User: The target is a Protease inhibitor I42 family protein from Gammaproteobacteria, possibly one domain of it, and the binder is an 83-residue minibinder.
Target sequence: MSSRQMPFWVLQACLVTVAACAAKKPLPPAPEPMVVSADRSGADLALVPGQELVIRLPGNPTTGYRWSSFGPTEAVLIATRPAAYERDAGTSRRVGAGGFEIWRFVATRAGTAELRFEYRRPWETGVAPIQVVRYTVSVR
Starting binder sequence: QSLQEQLQQVIRLIRRQIRQLEERMRRQRQRQRRQRQRGQQQSQAQRRQQQQQQRRDQAAYRRLRGQLMYLQEKLRRIRRRQQ

Backbone model:
């Protein structure tokens, strides 16, 4: 009997223990979503990868006006759902009451992009938008 | 980098965030069970802080799951188009 004999169950336990002891490092918590509104137009927004950006744009779809987005390149931000309309809570039962279009994105990787939104009626070609909102987004 | 590669990268990041959040919530439930078993009591301020954190964690979990589902469907559509 040589000094090299070890039971297989001991070797298997060591392998399992090593795999269990290779626990992942604690990762930082998910970053809080950044929420901005139209009053922040022109702002520089600093995000990290995986951070949600929520943009609340005032609107009233009964007027036929809608927000359209221009940029970002998909290298920096990806839309995480279709834009959705939410009425103001205090006026939700009134016909013609306003609310907000909610635009949601997630930061993907490092980079810089400009986001532009235009408030217009989609059928009015050649007509300037009645409102423009812009943000510069930096992802680090 | 293609759109498909970007989607895969952000899906991996969101999955990591979900796993970290699940682990935190699991640890909190285990701490609560041990406290009840030992008969330990919390102050009113500690209870409020714990409840607020639980609400934030549940809201974050729902948000991240929704993001994951939407992006996975977007990735599936891109893959079908390329076949």
């Amino acid at each position: 009997m040589s000094s090299r004999q070890m039971p297989f169950w001991v070797l298997q336990a060591c392998l399992v223990t090593v795999a269990a002891c290779a626990a992942k490092k604690p990762l930082p918590p998910a970053p809080e979503p950044m929420v901005v509104s139209a009053d922040r137009s022109g702002a520089d927004l600093a995000l990290v990868p995986g951070q949600e950006l929520v943009i609340r744009l005032p609107g009233n779809p009964t007027t036929g006006y809608r927000w359209s987005s221009f940029g970002p390149t998909e290298a920096v931000l990806i839309a995480t759902r279709p834009a959705a309309y939410e009425r103001d809570a205090g006026t939700s039962r009134r016909v013609g009451a306003g609310g907000f279009e909610i635009w949601r994105f997630v930061a993907t990787r490092a980079g810089t992009a400009e986001l532009r939104f235009e408030y217009r009626r989609p059928w009015e070609t050649g007509v300037a938008p009645i409102q423009v909102v812009r943000y510069t987004v930096s992802v680090r | 980098q293609s759109l498909q590669e970007q989607l895969q990268q952000v899906i991996r990041l969101i999955r990591r965030q979900i796993r970290q959040l699940e682990e935190r919530m699991r640890r909190q439930r285990q701490r609560q069970r041990r406290q009840r078993q030992r008969g330990q009591q919390q102050s009113q301020a500690q209870r409020r802080q714990q409840q607020q954190q639980q609400r934030r964690d549940q809201a974050a979990y729902r948000r991240l799951r929704g993001q994951l589902m939407y992006l996975q469907e977007k990735l599936r559509r891109i893959r079908r188009r390329q076949q």
What is this target, and where does the binder sit?

Expert: Proteins of this family typically block papain-like cysteine proteases. The site combines a proline-rich loop, K24 to P33, with strand and loop residues around P49 to E52, E74 to R81 and V106 to R109. It is mostly apolar, with charges at E32, E52, R81 and R109.

The binder lays two helices on it. On helix 1, L3, Q6, L7, V10 and L13 meet E74, A75, I78, V106, T108 and P49, while R16, Q17 and Q20 lie along L27 and A30. On helix 2, R63 and Q67 reach E52, and Y70 covers T80, R81 and P82. Every structure and every binding effect discussed here comes from calculation; none has been tested at the bench.

User: Take that design as the parent. What does R16N/Q17A do, on the part of helix 1 facing the proline-rich loop?

Expert: The variant ranks worse in the predictions, so the parent stays. In the parent, R16 lies against the target's L27 and Q17 against A30. The variant's placement is too uncertain to say what N16 and A17 touch. Both new side chains are smaller, which may leave the loop less well covered, but the pair doesn't show which replacement matters more.

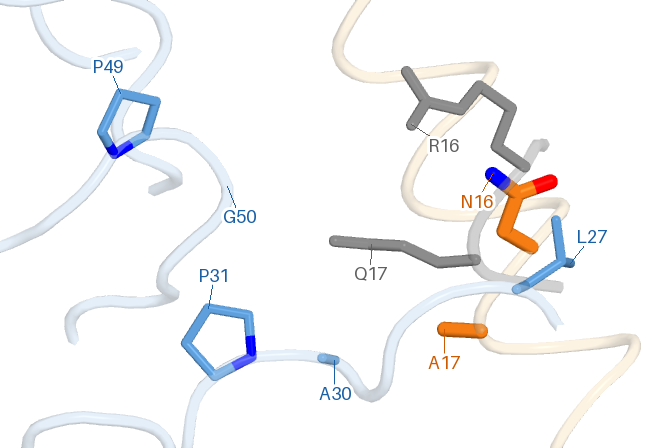
Close-up of R16N/Q17A near target residues L27, A30, P31, P49 and G50, with the old side chains gray, the new ones orange and the target's residues blue. Throughout, dashed lines are the polar contacts of just the one model drawn; a bond that most other predictions lack is treated as absent in the text.

User: Same parent, same face: Q17G/Q20I?

Expert: Predicted affinity falls by a large margin, and the parent is kept. Q17 touches A30 and Q20 touches L27 before the change; afterwards the model gives no placement worth reading. Glycine has no side chain and tends to loosen a helix, a likely contributor. I20 is apolar and might seem to suit L27, yet its own effect can't be separated here.

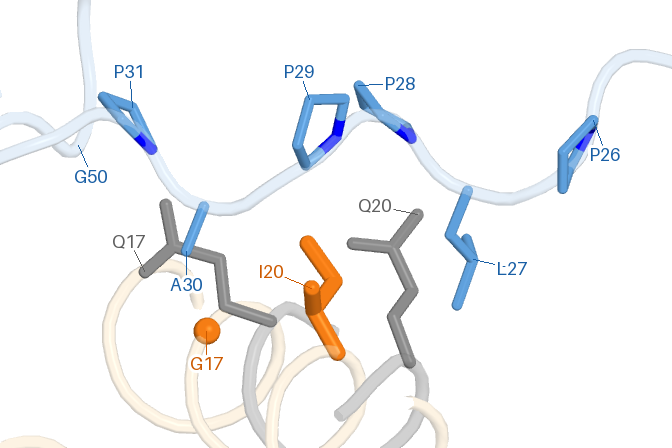
Close-up of Q17G/Q20I near target residues P26, L27, P28, P29, A30, P31 and G50.

User: What about a large aromatic at 17, with a change on helix 2 as well: Q17Y/K74L?

Expert: This one is predicted to bind about as well as the parent, which therefore stays. Y17 spreads over P29, A30 and P31, where Q17 met only A30; aromatic rings often sit well on prolines. K74 grazes E74, I78 and A79 of the target, and L74 grazes only I78. The binder's L3 also gains contact with I78. Why the wider contact brings no predicted gain is not clear from the model.

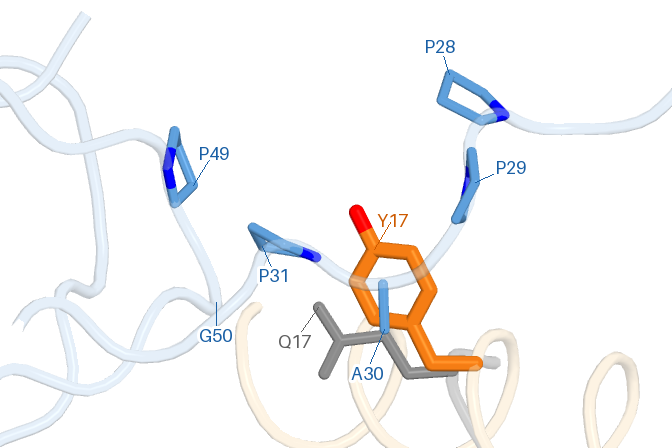
Close-up of Q17Y near target residues P28, P29, A30, P31, P49 and G50.

User: And Q1Y/Y70G, one replacement at the start of the chain and one on helix 2?

Expert: It is a far poorer predicted binder, and the parent remains. Q1 only brushes the target's R109, whereas Y70 rests on T80, R81 and P82. No reliable pose shows what replaces those contacts. G70 offers no side chain to this patch and may loosen helix 2, though Q1Y could also contribute.

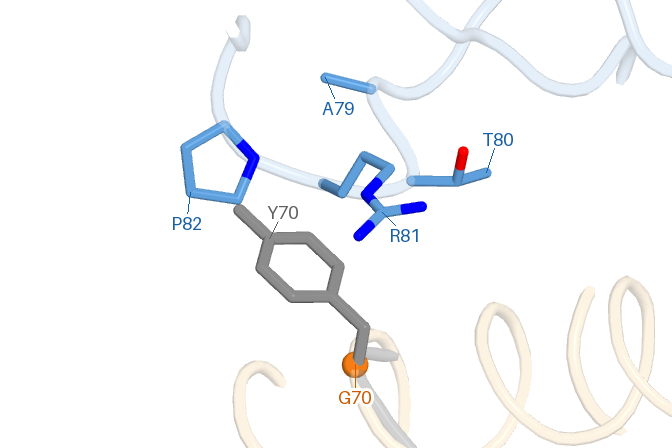
Close-up of Y70G, laid onto the earlier design's pose, near target residues A79, T80, R81 and P82.

User: Next, V10A/R27Q, both on helix 1?

Expert: Predicted affinity rises, and this variant becomes the parent. V10 packs against V106 and T108; the smaller A10 only skims I78 and T108. R27 has no lasting contact, while Q27 lightly meets P26 and L27. Around them, Q6 now hydrogen-bonds to the backbone of L77 and touches I78, and Q17 moves from A30 to G50. Q20 lets go of L27. Less bulk at 10 may allow the helix to settle differently, but the two replacements aren't separated.

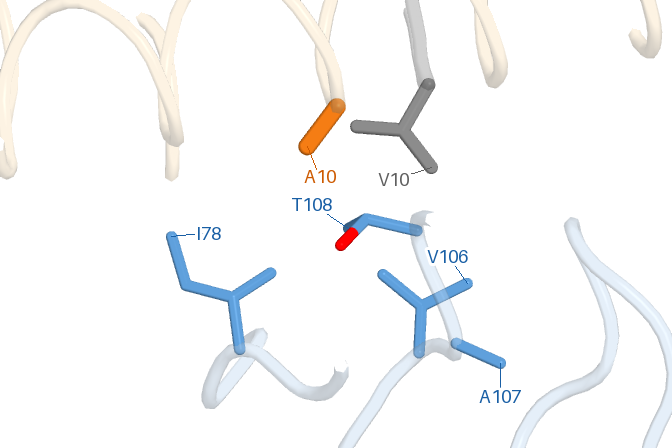
Close-up of V10A near target residues I78, V106, A107 and T108.

User: With A10 and Q27 in place, what does Q6F/L7A do?

Expert: It ranks worse in the predictions and isn't carried forward. F6 covers A75, V76, I78 and R109, but the hydrogen bond from Q6 to the backbone of L77 is gone. A7 no longer holds I78, as L7 did. Elsewhere, Q20 gains a hydrogen bond to the backbone of P28 and Q9 reaches T108, while E23 loses L27 and R63 loses P33. Alanine is probably too small to replace leucine's apolar contact, though F6 may share the blame.

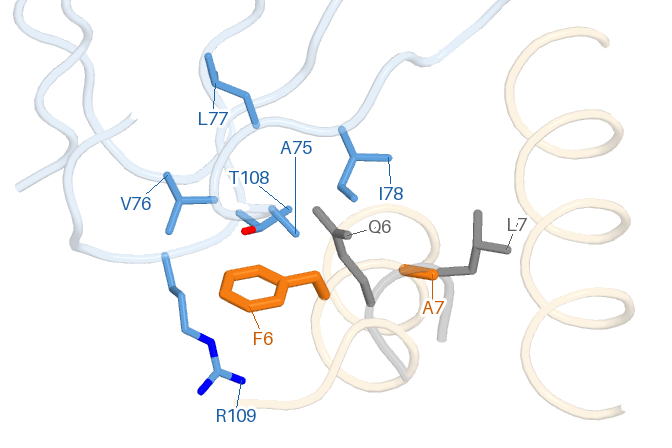
Close-up of Q6F/L7A near target residues A75, V76, L77, I78, T108 and R109.

User: Then Q1E/Q67A, which puts a negative charge near R109 and trims helix 2?

Expert: Predicted affinity drops sharply, so the parent is unchanged. Q1 hydrogen-bonds to R109, but E1 finds no stable partner despite its suitable charge. Q67 hydrogen-bonds to E52 and packs on T80, whereas A67 lies against G50. The whole binder is placed differently, so these contacts belong to another arrangement. Alanine's small size may leave position 67 poorly anchored, but Q1E changes at the same time.

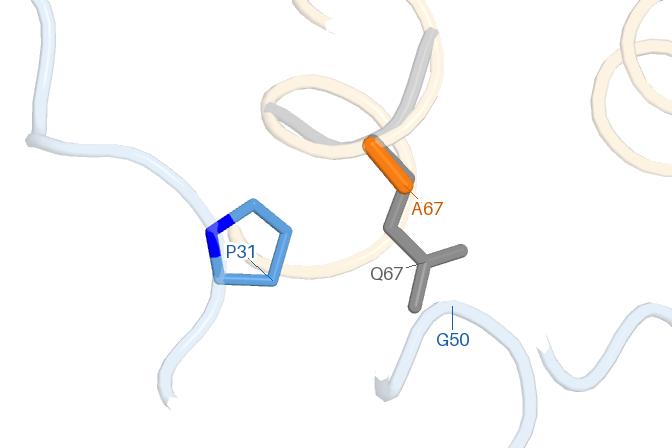
Close-up of Q67A, with the old binder laid onto the new pose, near target residues P31 and G50.

User: Keep Q67, then. How about Q1L/Q9D?

Expert: There is next to no change in predicted affinity, and the parent stays. L1 keeps touching R109 but gives up the hydrogen bond. D9 loses the one Q9 makes to the backbone of T108, and Q6 lets go of both L77 and I78. With so many contacts lost, a drop might be expected; the model doesn't show what compensates.

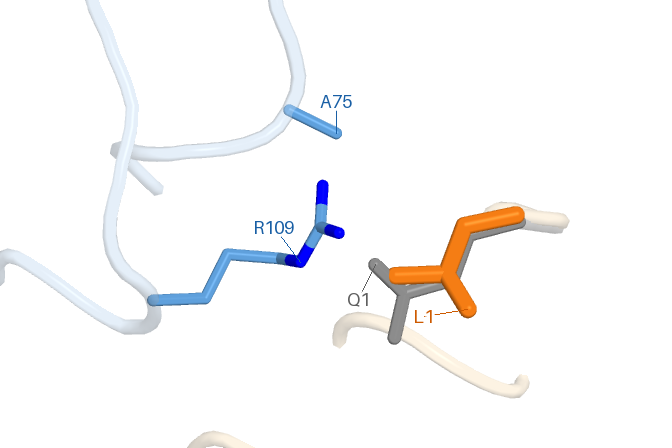
Close-up of Q1L near target residues A75 and R109.

User: Back on helix 2, what does Y70D do alone, next to the target's R81?

Expert: It is a far better predicted binder than the parent and takes its place. Y70 packs on T80, R81 and P82; D70 forms a salt bridge with R81 instead. The likely reason is charge, since aspartate's negative group suits arginine. L3 also gains I78, I14 gains G50 and R24 gains P28. There are losses too: Q17's hydrogen bond to the backbone of G50, R63's salt bridge with E52 and Q67's contact with T80.

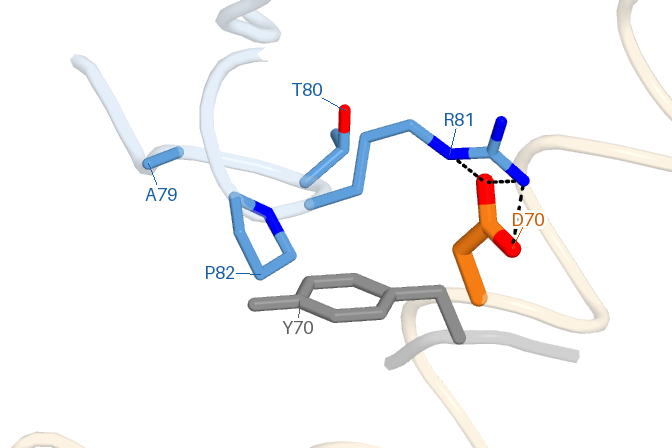
Close-up of Y70D near target residues A79, T80, R81 and P82.

User: With D70 in the parent, what of R24Y, at the proline-rich loop?

Expert: Predicted affinity falls steeply, and R24 stays. It hydrogen-bonds to the backbone of L27 and lies along L27, P28 and P29. In the variant the binder shifts to a different pose, where Y24 meets T63, G64 and W123 and hydrogen-bonds to R121. Tyrosine lacks arginine's positive charge and long, flexible reach, which may be why the original placement isn't kept.

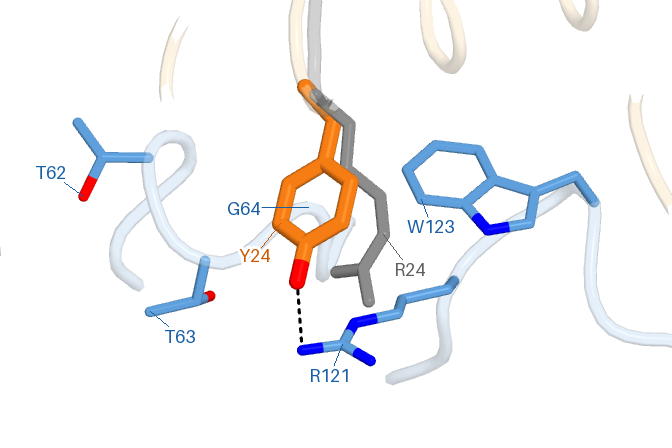
Close-up of R24Y, with the old binder laid onto the new pose, near target residues T62, T63, G64, R121 and W123.

User: Q17 has moved since the start. What does Q17D do here?

Expert: The variant ranks far worse in the predictions, leaving the parent as it is. Q17 now rests against G50, and the model can't place D17 with confidence. Aspartate is shorter and brings a negative charge to a mostly apolar stretch, a plausible handicap.

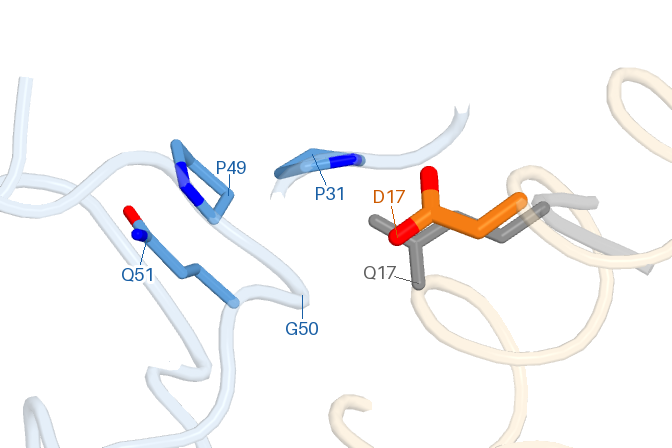
Close-up of Q17D, laid onto the earlier design's pose, near target residues P31, P49, G50 and Q51.

User: K74L appeared earlier beside Q17Y. What happens when it is made alone on this parent?

Expert: This time it is a much poorer predicted binder, and K74 is retained. In the starting design K74 only grazed the target; here it hydrogen-bonds to the backbone of A79. Leucine's side chain can't form that bond, which probably explains the different result. No dependable pose shows where L74 would go.

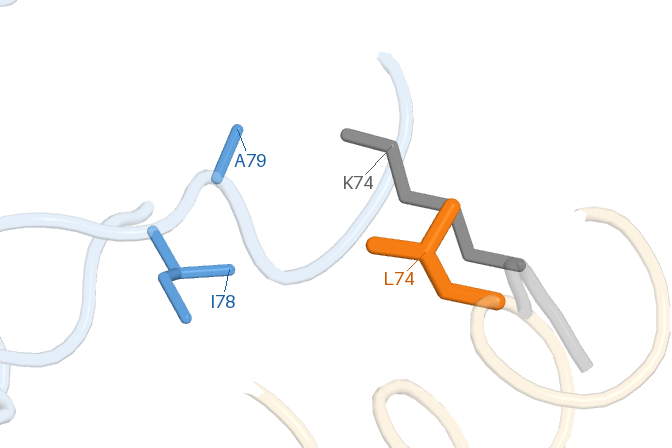
Close-up of K74L near target residues I78 and A79.

User: And E23V/R24W, back at the proline-rich loop?

Expert: A large predicted loss, so neither replacement is kept. E23 touches L27, while V23 has no lasting contact. R24 gives up the L27 backbone hydrogen bond and its packing on L27, P28 and P29; W24 sits by T63, G64, R121 and W123 in a different pose. As with R24Y, an aromatic replaces a flexible positive side chain, though V23 may add to the loss.

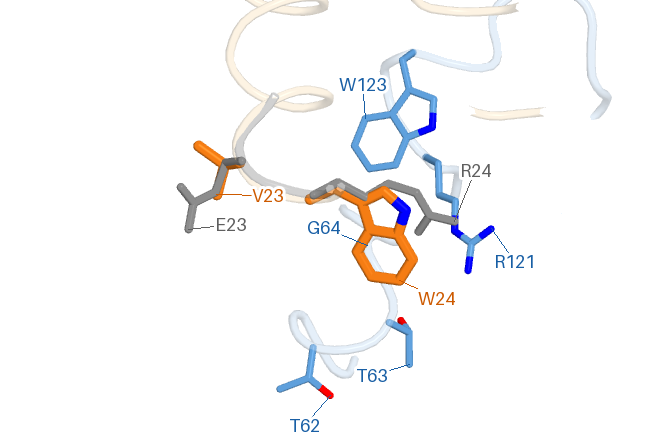
Close-up of E23V/R24W, with the old binder laid onto the new pose, near target residues T62, T63, G64, R121 and W123.

User: On helix 2, how does Q67M/K74R compare with the same parent?

Expert: Predicted affinity rises, and the pair joins the parent. Q67 hydrogen-bonds to E52 and packs on it; M67 loses that bond but covers E52, T80 and V106. R74 keeps the hydrogen bond to the backbone of A79 that K74 makes, and D70 now packs on R81 as well. Methionine's long apolar side chain may suit the patch by T80 and V106, but the gain belongs to the pair.

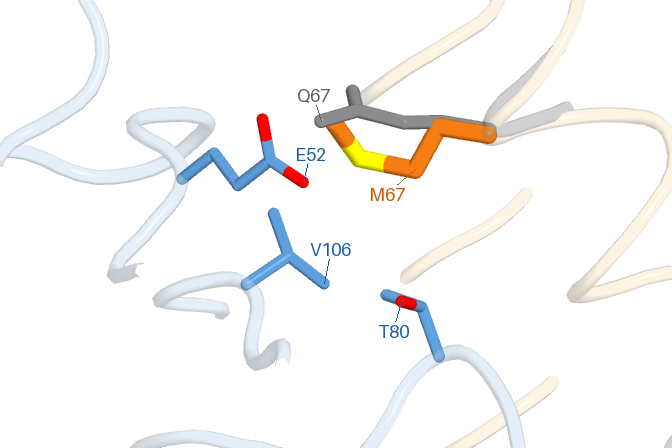
Close-up of Q67M near target residues E52, T80 and V106.

User: Does R24Y behave differently now that M67 and R74 are present?

Expert: No, it still ranks far below the parent in the predictions, so R24 remains. The parent's arginine holds the backbone of L27 and packs on L27, P28 and P29. Y24 again appears in a different pose, against T63, G64 and W123, this time without a hydrogen bond to R121. The loss of arginine's charge and reach remains the likeliest explanation.

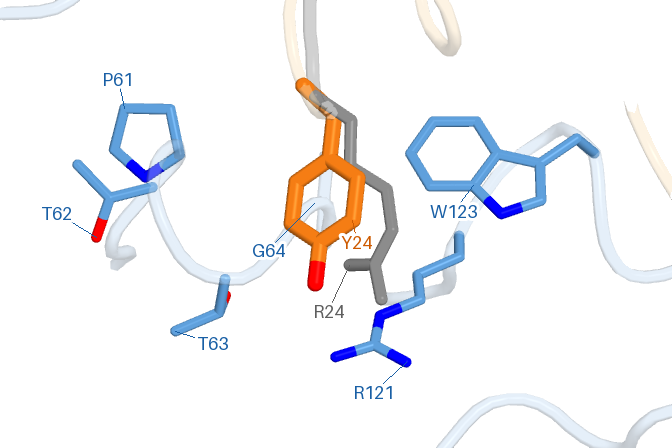
Close-up of R24Y, with the old binder laid onto the new pose, near target residues P61, T62, T63, G64, R121 and W123.

User: What about Q20M/D70S, which removes the charge facing R81?

Expert: Predicted affinity barely moves, and the parent keeps Q20 and D70. M20 skims L27 just as Q20 does. D70 has a salt bridge with R81; S70 has a hydrogen bond to it. L3 loses I78. Serine's polar group may partly stand in for aspartate's charge, though M20 could be masking a small cost.

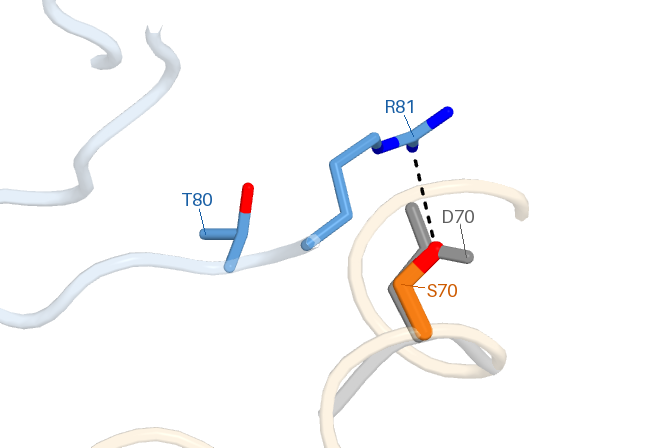
Close-up of D70S near target residues T80 and R81.

User: Now L13I/R63L, one replacement on each helix?

Expert: It is a far poorer predicted binder, and the parent is unchanged. L13 packs on P49, G50 and T108, while R63 forms a salt bridge with E32 and lies on P33. The variant's pose is too uncertain to read. Leucine at 63 can't pair with E32's charge, but the altered shape at 13 may matter as well.

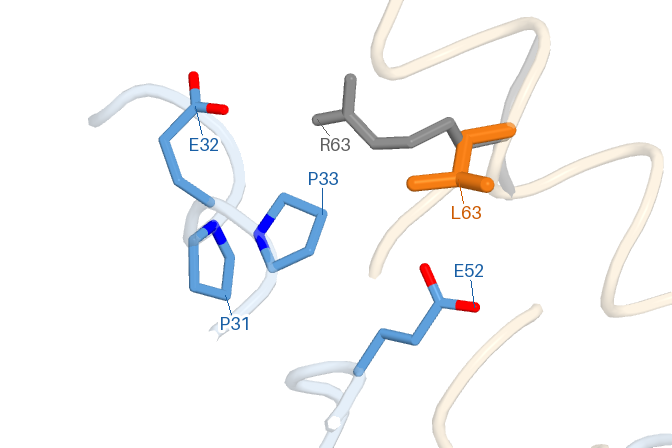
Close-up of R63L, laid onto the earlier design's pose, near target residues P31, E32, P33 and E52.

User: And L13Q, at position 13 alone?

Expert: Predicted affinity collapses again, so L13 stays. It is the same leucine, in contact with P49, G50 and T108, and no trustworthy pose shows Q13 taking over. Glutamine is close to leucine in size but polar, so it probably suits this largely apolar spot less well.

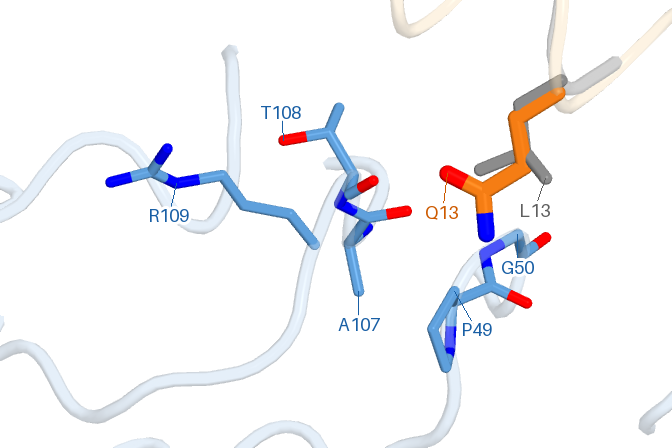
Close-up of L13Q, laid onto the earlier design's pose, near target residues P49, G50, A107, T108 and R109.

User: Which design comes out best overall?

Expert: The last parent, which carries V10A, R27Q, Y70D, Q67M and K74R. It ranks far better than the starting design in the predictions, and its modelled interface is confident.
Final binder sequence: QSLQEQLQQAIRLIRRQIRQLEERMRQQRQRQRRQRQRGQQQSQAQRRQQQQQQRRDQAAYRRLRGMLMDLQERLRRIRRRQQ

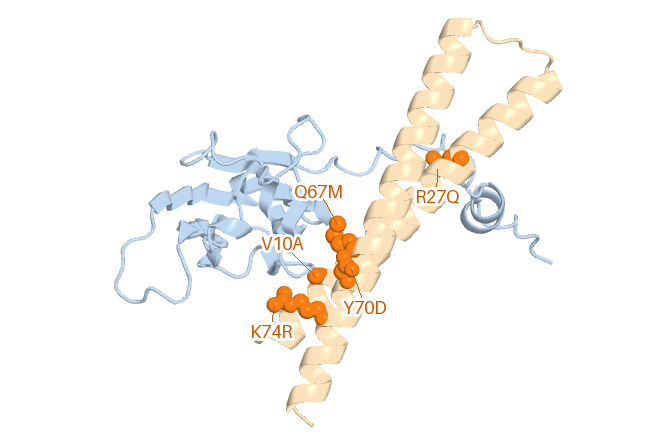
The whole final complex, with the target pale blue, the binder pale orange and the side chains that differ from the start shown as orange spheres.

User: So what does this target want from a binder?

Expert: The predictions favor an apolar helix 1 face with well-placed polar and charged side chains around it. L13 is the clearest apolar anchor, against P49, G50 and T108: glutamine alone there is costly. L3 and L7 meet I78, and trimming L7 looks unwise, though it was changed only together with Q6.

At the proline-rich loop, position 24 wants arginine, which holds the backbone of L27; tyrosine fails there twice, and tryptophan fares no better alongside E23V. Position 17 should avoid aspartate, and probably glycine or alanine, while tyrosine is tolerated in the starting design alongside K74L.

On helix 2, position 70 wants a polar partner for R81. Aspartate is strongly favored over tyrosine, and serine seems tolerable. Position 74 needs a side chain that can hydrogen-bond to the backbone of A79, as lysine and arginine do; leucine is costly once that bond exists. A long side chain suits 67, with methionine promising and alanine doubtful, and R63 is worth keeping opposite E32. Those last judgments, like the benefit of a small residue at 10, rest on paired replacements and stay tentative.